Q: The target is a winged helix-turn-helix domain from Prevotella, with this sequence: MVEKKNVTKTTTKRTATKKACVKKAPVKVDLSSENVGFKAGDVYNALVAENRGLAVSEIAKTANISIEEAYLGIGWLLKEGKINSEDEKLVLA

The starting minibinder is: SAFLSAEDREILRRLWRKYYGQVYKNPDLARFKGSAIFEELKREVKALKSRSLAEEFVSRLRIVSAGDSEKARFLREIANDLEAVIEAN

A model of the two together, with the target as the first chain:
């Protein structure tokens, strides 16, 4: 019985994380009032669900919509007076 | 948190797309409320699989109709009518 080898290979392969070369296709956004109005509802519900000010990127992530759609919904809600801008975040009015 | 599954959200999106454009583009309340389209909308809202889903549809109408315009006022009246339909059910 000769096996008393407790060798942990500590060599960590450090793969330099390349910044993903992201060349995304242009985002096509449905500009109809129907779509923009529904996305406004998505934005509002994201703010309700988190119950705090959210940056635009956080709104898009929470609502599972594109950044472009989030901006459209935000514009609608600002015009309607349902939200306000505060320190580069959106809050419920 | 997310209140709607992706499936439920898609149900509402399809209902919204079918009727919102007609409501939003043509704010003649008397003509709309007397229409077969509004009767169909009422039936479809009543047929949604849960009261909470029907309430979400009404909530979305109210979210986009808070201002003082004639369109906003018209949409709020439609939301009120649909809410009454849900409550009677």
């Amino acid at each position: 019985m000769v096996e008393k080898k407790n060798v942990t290979k500590t060599t960590t392969k450090r793969t330099a994380t390349k910044k993903a070369c992201v060349k995304k296709a242009p985002v096509k956004v449905d500009l109809s009032s129907e779509n923009v109005g529904f996305k406004a509802g998505d934005v509002y519900n994201a703010l309700v669900a988190e119950n705090r000010g959210l940056a635009v990127s956080e709104i898009a992530k929470t609502a599972n919509i594109s950044i472009e759609e989030a901006y459209l919904g935000i514009g609608w809600l600002l015009k309607e007076g349902k939200i306000n801008s505060e320190d580069e975040k959106l809050v419920l009015a | 948190s997310a209140f709607l599954s992706a499936e439920d959200r898609e149900i509402l999106r399809r209902l919204w797309r079918k009727y919102y454009g007609q409501v939003y583009k043509n704010p003649d309340l008397a003509r709309f409320k007397g229409s077969a389209i509004f009767e169909e909308l009422k039936r479809e809202v009543k047929a949604l699989k849960s009261r909470s889903l029907a309430e979400e549809f009404v909530s979305r109408l109210r979210i986009v109709s808070a201002g003082d315009s004639e369109k906003a006022r018209f949409l709020r009246e439609i939301a009120n009518d649909l809410e009454a339909v849900i409550e009677a059910n």

A: All structures and outcomes here are computed, so better and worse refer to predicted interface scores and not to measured affinities.

Q: The first step is R13F/Y20R. In the binder's first helix, R13 rests against target F38, and Y20 against target S33 and E34. What happens?

A: The variant is far inferior to the start by the score. F13 lies against target N35 and F38, while R20 hydrogen-bonds to target S33 and meets W76. Binder R17 loses its salt bridge to target D30, and binder Y24 leaves target S33 and W76. Either mutation could be responsible.

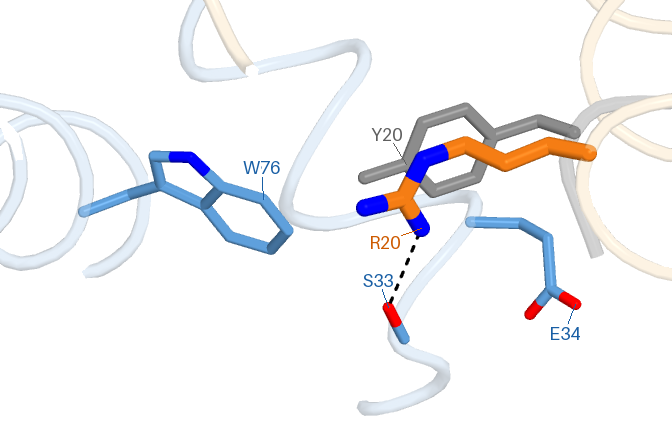
Y20R beside target S33, E34 and W76, with the old side chain gray, the new one orange and target residues blue. These views use one predicted model apiece and draw its polar contacts as dashes; the text counts only contacts that most of the models share.

Q: What about R13E/W16R/K25Y, again from the start? R13 touches target F38, and K25 forms a salt bridge with target E34. W16 covers target E34, G37 and F38 and hydrogen-bonds to the E34 backbone.

A: That is a large predicted loss, with no reliable binding arrangement. Replacing the broad tryptophan ring with a flexible, charged chain is a plausible cause, but the mutations cannot be separated.

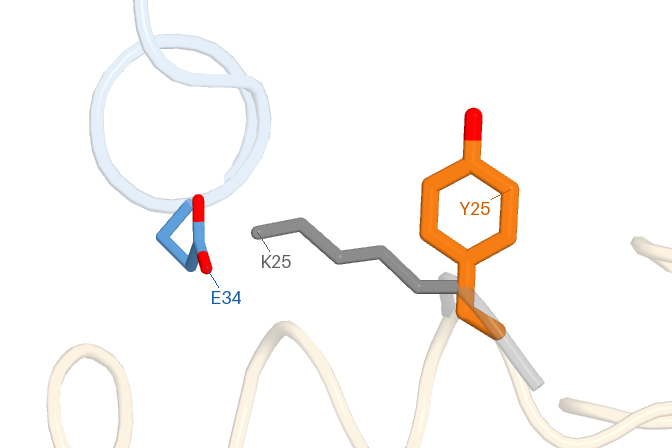
K25Y near target E34, overlaid on the earlier pose.

Q: R60, in the binder's fourth helix, lies against target F38, hydrogen-bonds to its backbone and forms a salt bridge with target D42. How does R60D fare?

A: By the score it is far inferior, and the binder cannot be placed with confidence. Aspartate is probably too short to reach the backbone, and would bring negative charge toward target D42.

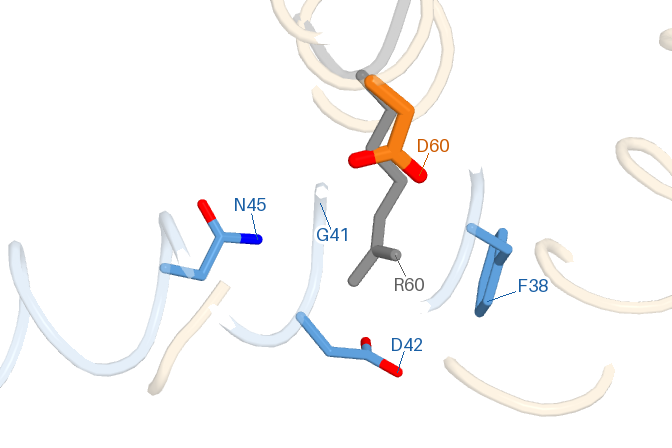
R60D overlaid on the earlier pose, with target F38, G41, D42 and N45.

Q: Next is W16V/A66Q. W16 spans target E34, G37 and F38. A66, in a binder loop, touches target K82 and makes a backbone hydrogen bond to target E80.

A: The predicted loss is large, and the pose is uncertain. Valine would cover much less surface than tryptophan, though glutamine might also crowd the loop.

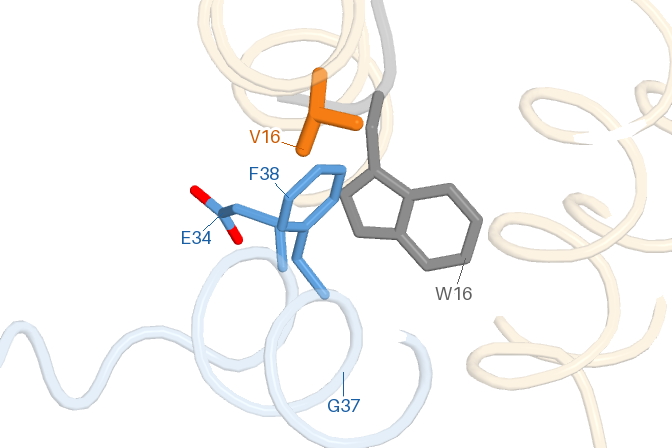
W16V with target E34, G37 and F38.

Q: And Y20R alone, replacing the ring that sits on target S33 and E34?

A: It too is far inferior by the score, with no dependable pose. This mutation is therefore enough to do harm without R13F. The patch seems to prefer a compact, largely nonpolar group to a long, charged one.

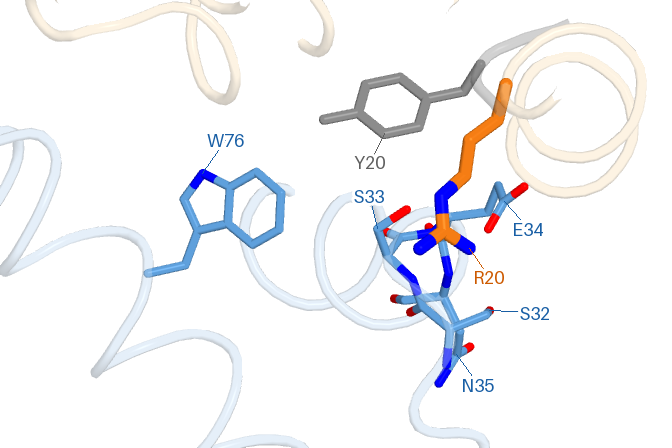
Y20R overlaid on the earlier pose, near target S32, S33, E34, N35 and W76.

Q: What does G21Y/A66S do? G21, in the first helix, only grazes target E34, while A66 touches target K82 and bonds through its backbone to E80.

A: It brings a predicted gain and becomes the running best. Y21 settles against target E34. S66 keeps the backbone bond and adds hydrogen bonds to target E80. Binder R13 now pairs with target E34 and bonds to N35, though it nears the like-charged K39. Some contacts go, including binder R17's bridge to target D30 and binder V64's bond to target W76. The added ring, the added hydroxyl or both may help.

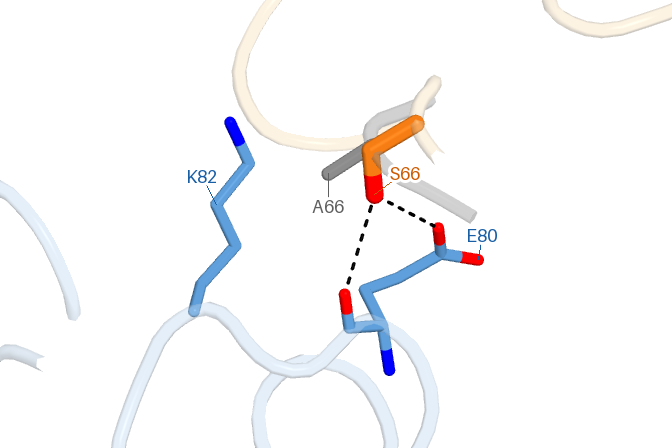
A66S with target E80 and K82.

Q: On that design, what about A2L/R17K? A2, near the binder's N-terminus, has no consistent contact, and R17 now leans on target E34.

A: The result is inferior by the score. L2 just brushes target N45, and K17 still leans on target E34. These contacts do not explain the drop.

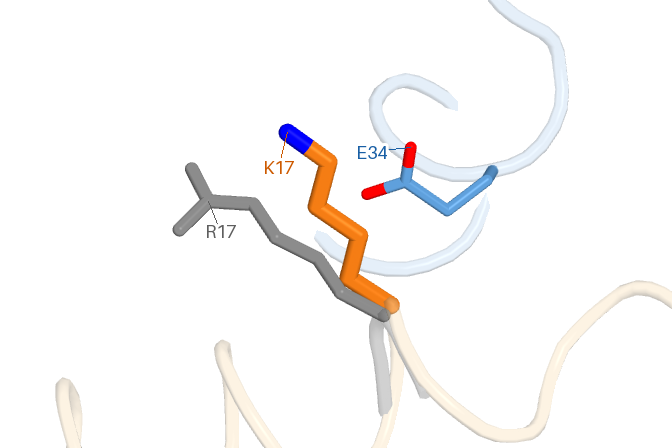
R17K beside target E34.

Q: R60 still holds target F38 and D42. What comes of R60Q?

A: A large predicted loss follows, with no trustworthy pose. Glutamine can donate hydrogen bonds, but it is shorter and uncharged, so it cannot reproduce the salt bridge to target D42.

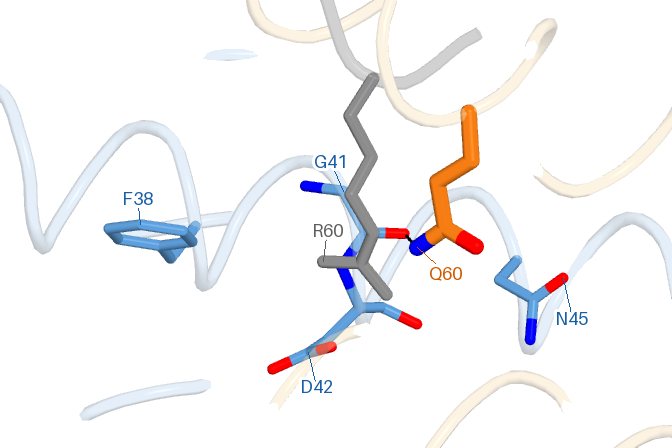
R60Q with target F38, G41, D42 and N45.

Q: And R60M, which puts a long, nonpolar chain at that same site?

A: The score rates it far inferior. The binder adopts a different pose, with M60 against target Y44, L77 and K82. Methionine can replace neither the salt bridge nor the backbone bond, which suggests that these polar contacts help set the binder's position.

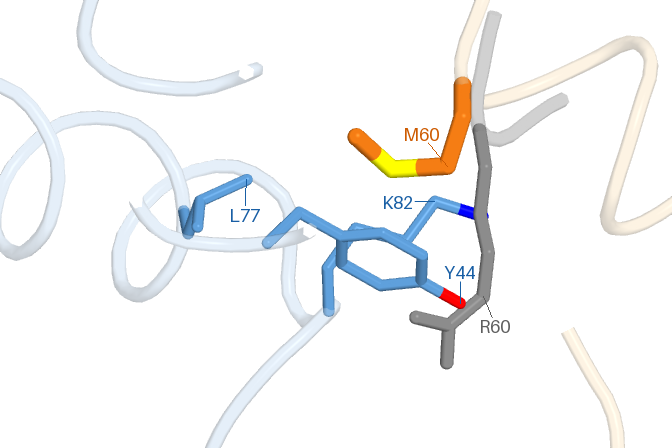
R60M with target Y44, L77 and K82, the old binder overlaid on the new pose.

Q: Consider W16F/K25H/E56V. W16 lies on target E34 and F38 and bonds to the E34 backbone. K25 now only skims target S33, and E56, in the fourth helix, hydrogen-bonds to target N45.

A: Together they give a large predicted loss and leave the placement unresolved. Neither phenylalanine nor valine can make the side-chain hydrogen bond it replaces, but the blame cannot be assigned from this step.

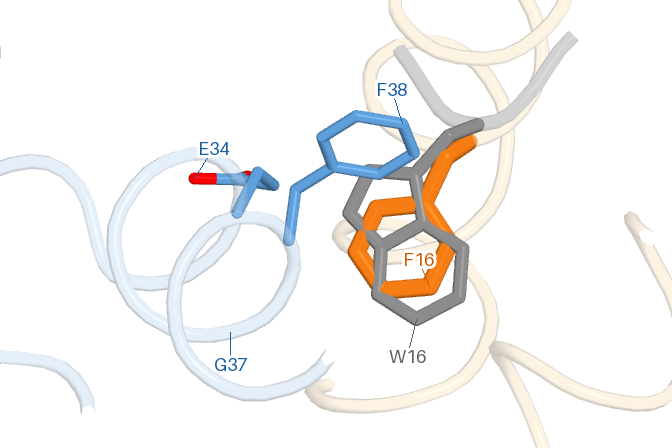
W16F with target E34, G37 and F38.

Q: How about Y20I/Y24F/K71E? Y20 sits on target S33 and E34 and now hydrogen-bonds to S33. Y24, further along that helix, touches target W76. K71, in the fifth helix, has no lasting contact.

A: The score is essentially level, so the running best stays. I20 hardly reaches target E34, while F24 spreads across target S33, E34 and W76, perhaps compensating. E71 remains out of contact. Binder V64 and G67 gain backbone bonds to target W76 and E80, respectively, and binder R13 moves away from target E34, N35 and K39.

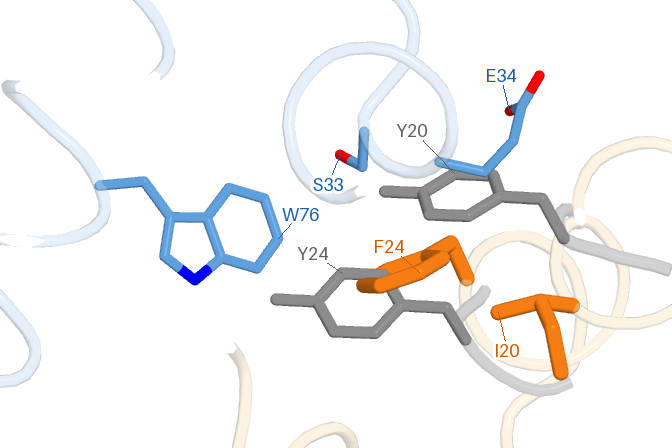
Y24F and Y20I with target S33, E34 and W76, the old binder overlaid on the new pose.

Q: What if W16F is made alone, at the residue that covers target E34 and F38 and bonds to the E34 backbone?

A: It is far inferior by the score. F16 fits against target E34, G37 and F38, but the backbone bond is gone, as are binder R13's bonds to target E34 and N35. Being aromatic is apparently insufficient: tryptophan's ring NH, its larger surface or both seem to matter.

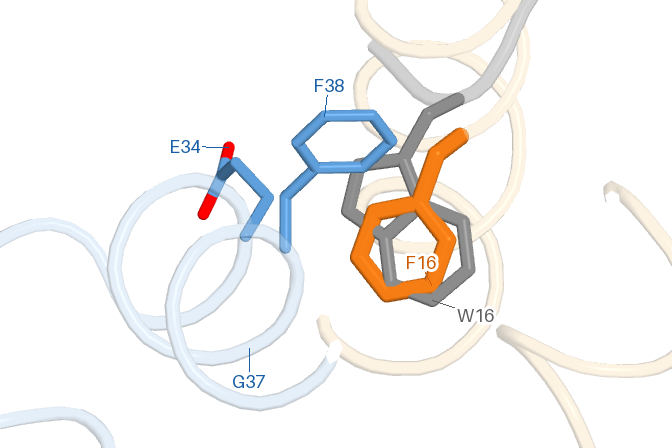
The lone W16F mutation with target E34, G37 and F38.

Q: Next comes Y21G/R60N, changing the ring on target E34 and the arginine on target F38 and D42.

A: This is a large predicted loss, without a credible pose. Short, neutral asparagine fits the pattern of earlier replacements at binder position 60, so the step says little about Y21 itself.

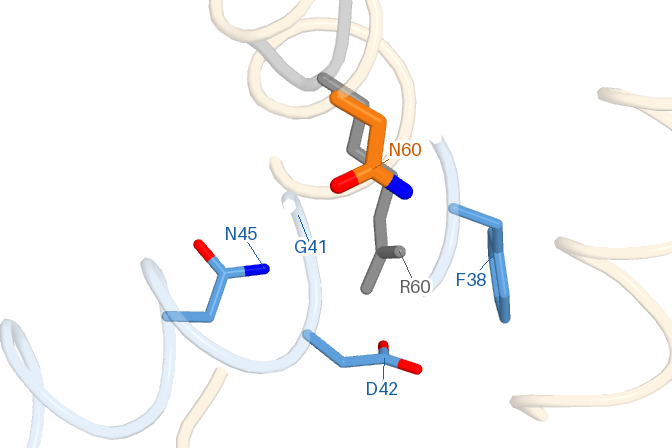
R60N with target F38, G41, D42 and N45.

Q: How does R60H handle those contacts with target F38 and D42?

A: Histidine is also far inferior by the score. It keeps the bond to the target F38 backbone, touches F38 and G41, and hydrogen-bonds to D42, but forms no salt bridge. Binder S59 gains a bond to target N45, while binder S66 loses a backbone bond to target E80. Since so much is preserved, arginine's charge and reach look like the missing ingredients.

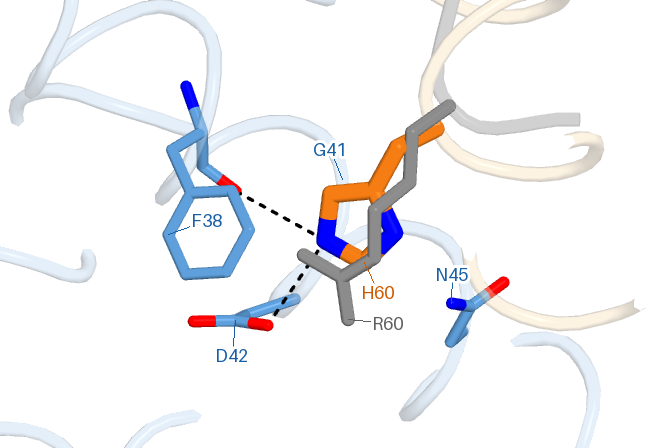
R60H with target F38, G41, D42 and N45.

Q: Y20F removes the hydroxyl from the residue that bonds to target S33 and rests on S33 and E34. What is the result?

A: It is superior by the score and becomes the running best. F20 gives up the hydrogen bonds, stays on target S33 and E34, and reaches W76. Binder R17 regains target D30, binder Y24 regains target S33, and binder F3 meets target T62, while binder R13 leaves target E34, N35 and K39. A nonpolar ring near target W76 seems worth more than the hydroxyl.

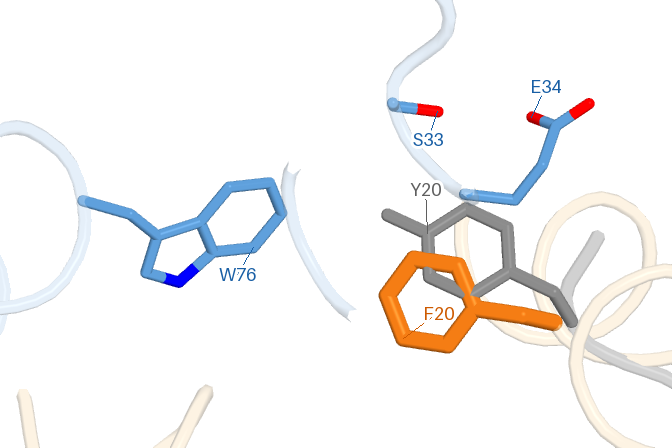
Y20F with target S33, E34 and W76.

Q: From there, what about R13E/E56D/S66G? R13 touches target F38, E56 bonds to target N45, and S66 bonds to target E80 and touches K82.

A: The combination yields a predicted gain and is carried forward. E13 stays on target F38 and forms a salt bridge with K39. D56 has no stable contact, and G66 keeps just a backbone bond to target E80. Binder R17 gains target N35 but approaches K39, and binder R60 slips off target G41. The new charge pair is an appealing explanation, though no mutation is isolated. R13E also appeared in an earlier large loss, so its companions matter.

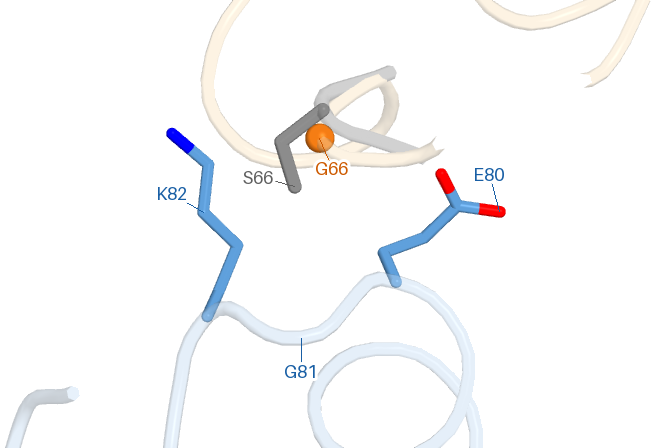
S66G with target E80, G81 and K82.

Q: Now take R9P/L12A/Y24F, all in the first helix. R9 and L12 both touch target F38, and R9 forms a salt bridge with target D42 while lying near K39. Y24 rests on target S33 and W76.

A: The predicted loss is large, and the pose changes. P9 and A12 make no persistent contact, and F24 only brushes target F38. Stripping side chains from around target F38 probably hurts, and proline may distort the helix. Y24F is a weaker suspect, having appeared in a level result.

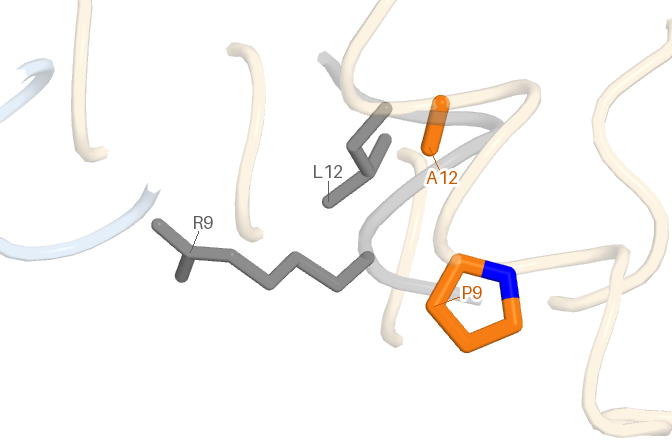
R9P and L12A, the old binder overlaid on the new pose, with no target residue close enough to draw.

Q: And F3Q/I63L? F3, near the N-terminus, touches target A49, and I63, in the fourth helix, sits on target G41 and Y44.

A: By the score, that pair is inferior. Q3 loses contact, while L63 leaves target G41, touches Y44, L77 and K82, and makes a backbone bond to W76. Binder R17 shifts from target N35 to E34, and binder D56 bonds to target N45. The lost phenylalanine contact or leucine's different branching could account for it.

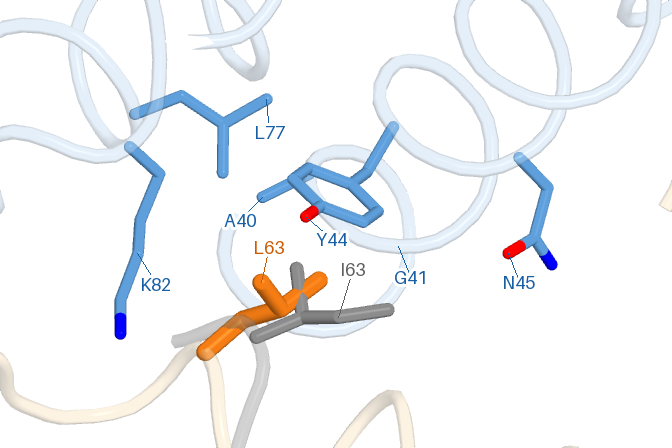
I63L with target A40, G41, Y44, N45, L77 and K82.

Q: Which design is best overall?

A: The one carrying R13E/Y20F/G21Y/E56D/S66G is far superior to the start by the score, and its interface is predicted with confidence. Its sequence is: SAFLSAEDREILERLWRKYFYQVYKNPDLARFKGSAIFEELKREVKALKSRSLAEDFVSRLRIVSGGDSEKARFLREIANDLEAVIEAN

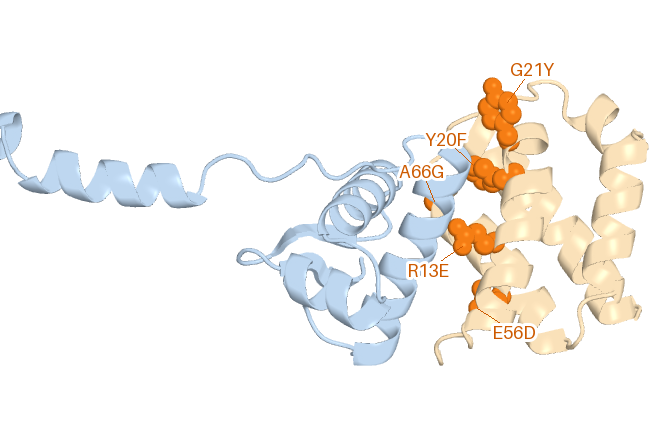
The final complex, with the target pale blue, the binder pale orange and side chains that differ from the start as orange spheres.

Q: What does this target want from a binder?

A: The predictions most clearly favor arginine at binder position 60, joining target D42 and the F38 backbone, and tryptophan at 16, covering target E34, G37 and F38 while bonding to the E34 backbone. At 20 they favor phenylalanine, beside target S33, E34 and W76.

Other preferences are less certain, because they come from combined mutations or from contacts alone. Binder R9, L12 and E13 surround target F38, with R9 pairing with target D42 and E13 with target K39. Binder F3, Y24, I63 and V64 supply nonpolar surface against target A49, W76, Y44 and G37. Small residues at binder positions 66 and 67 let the loop's backbone bond to target E80.

The predictions argue against replacing binder R60 or W16, even with similar residues, against arginine at 20, and probably against proline or shortened side chains where the first helix meets target F38.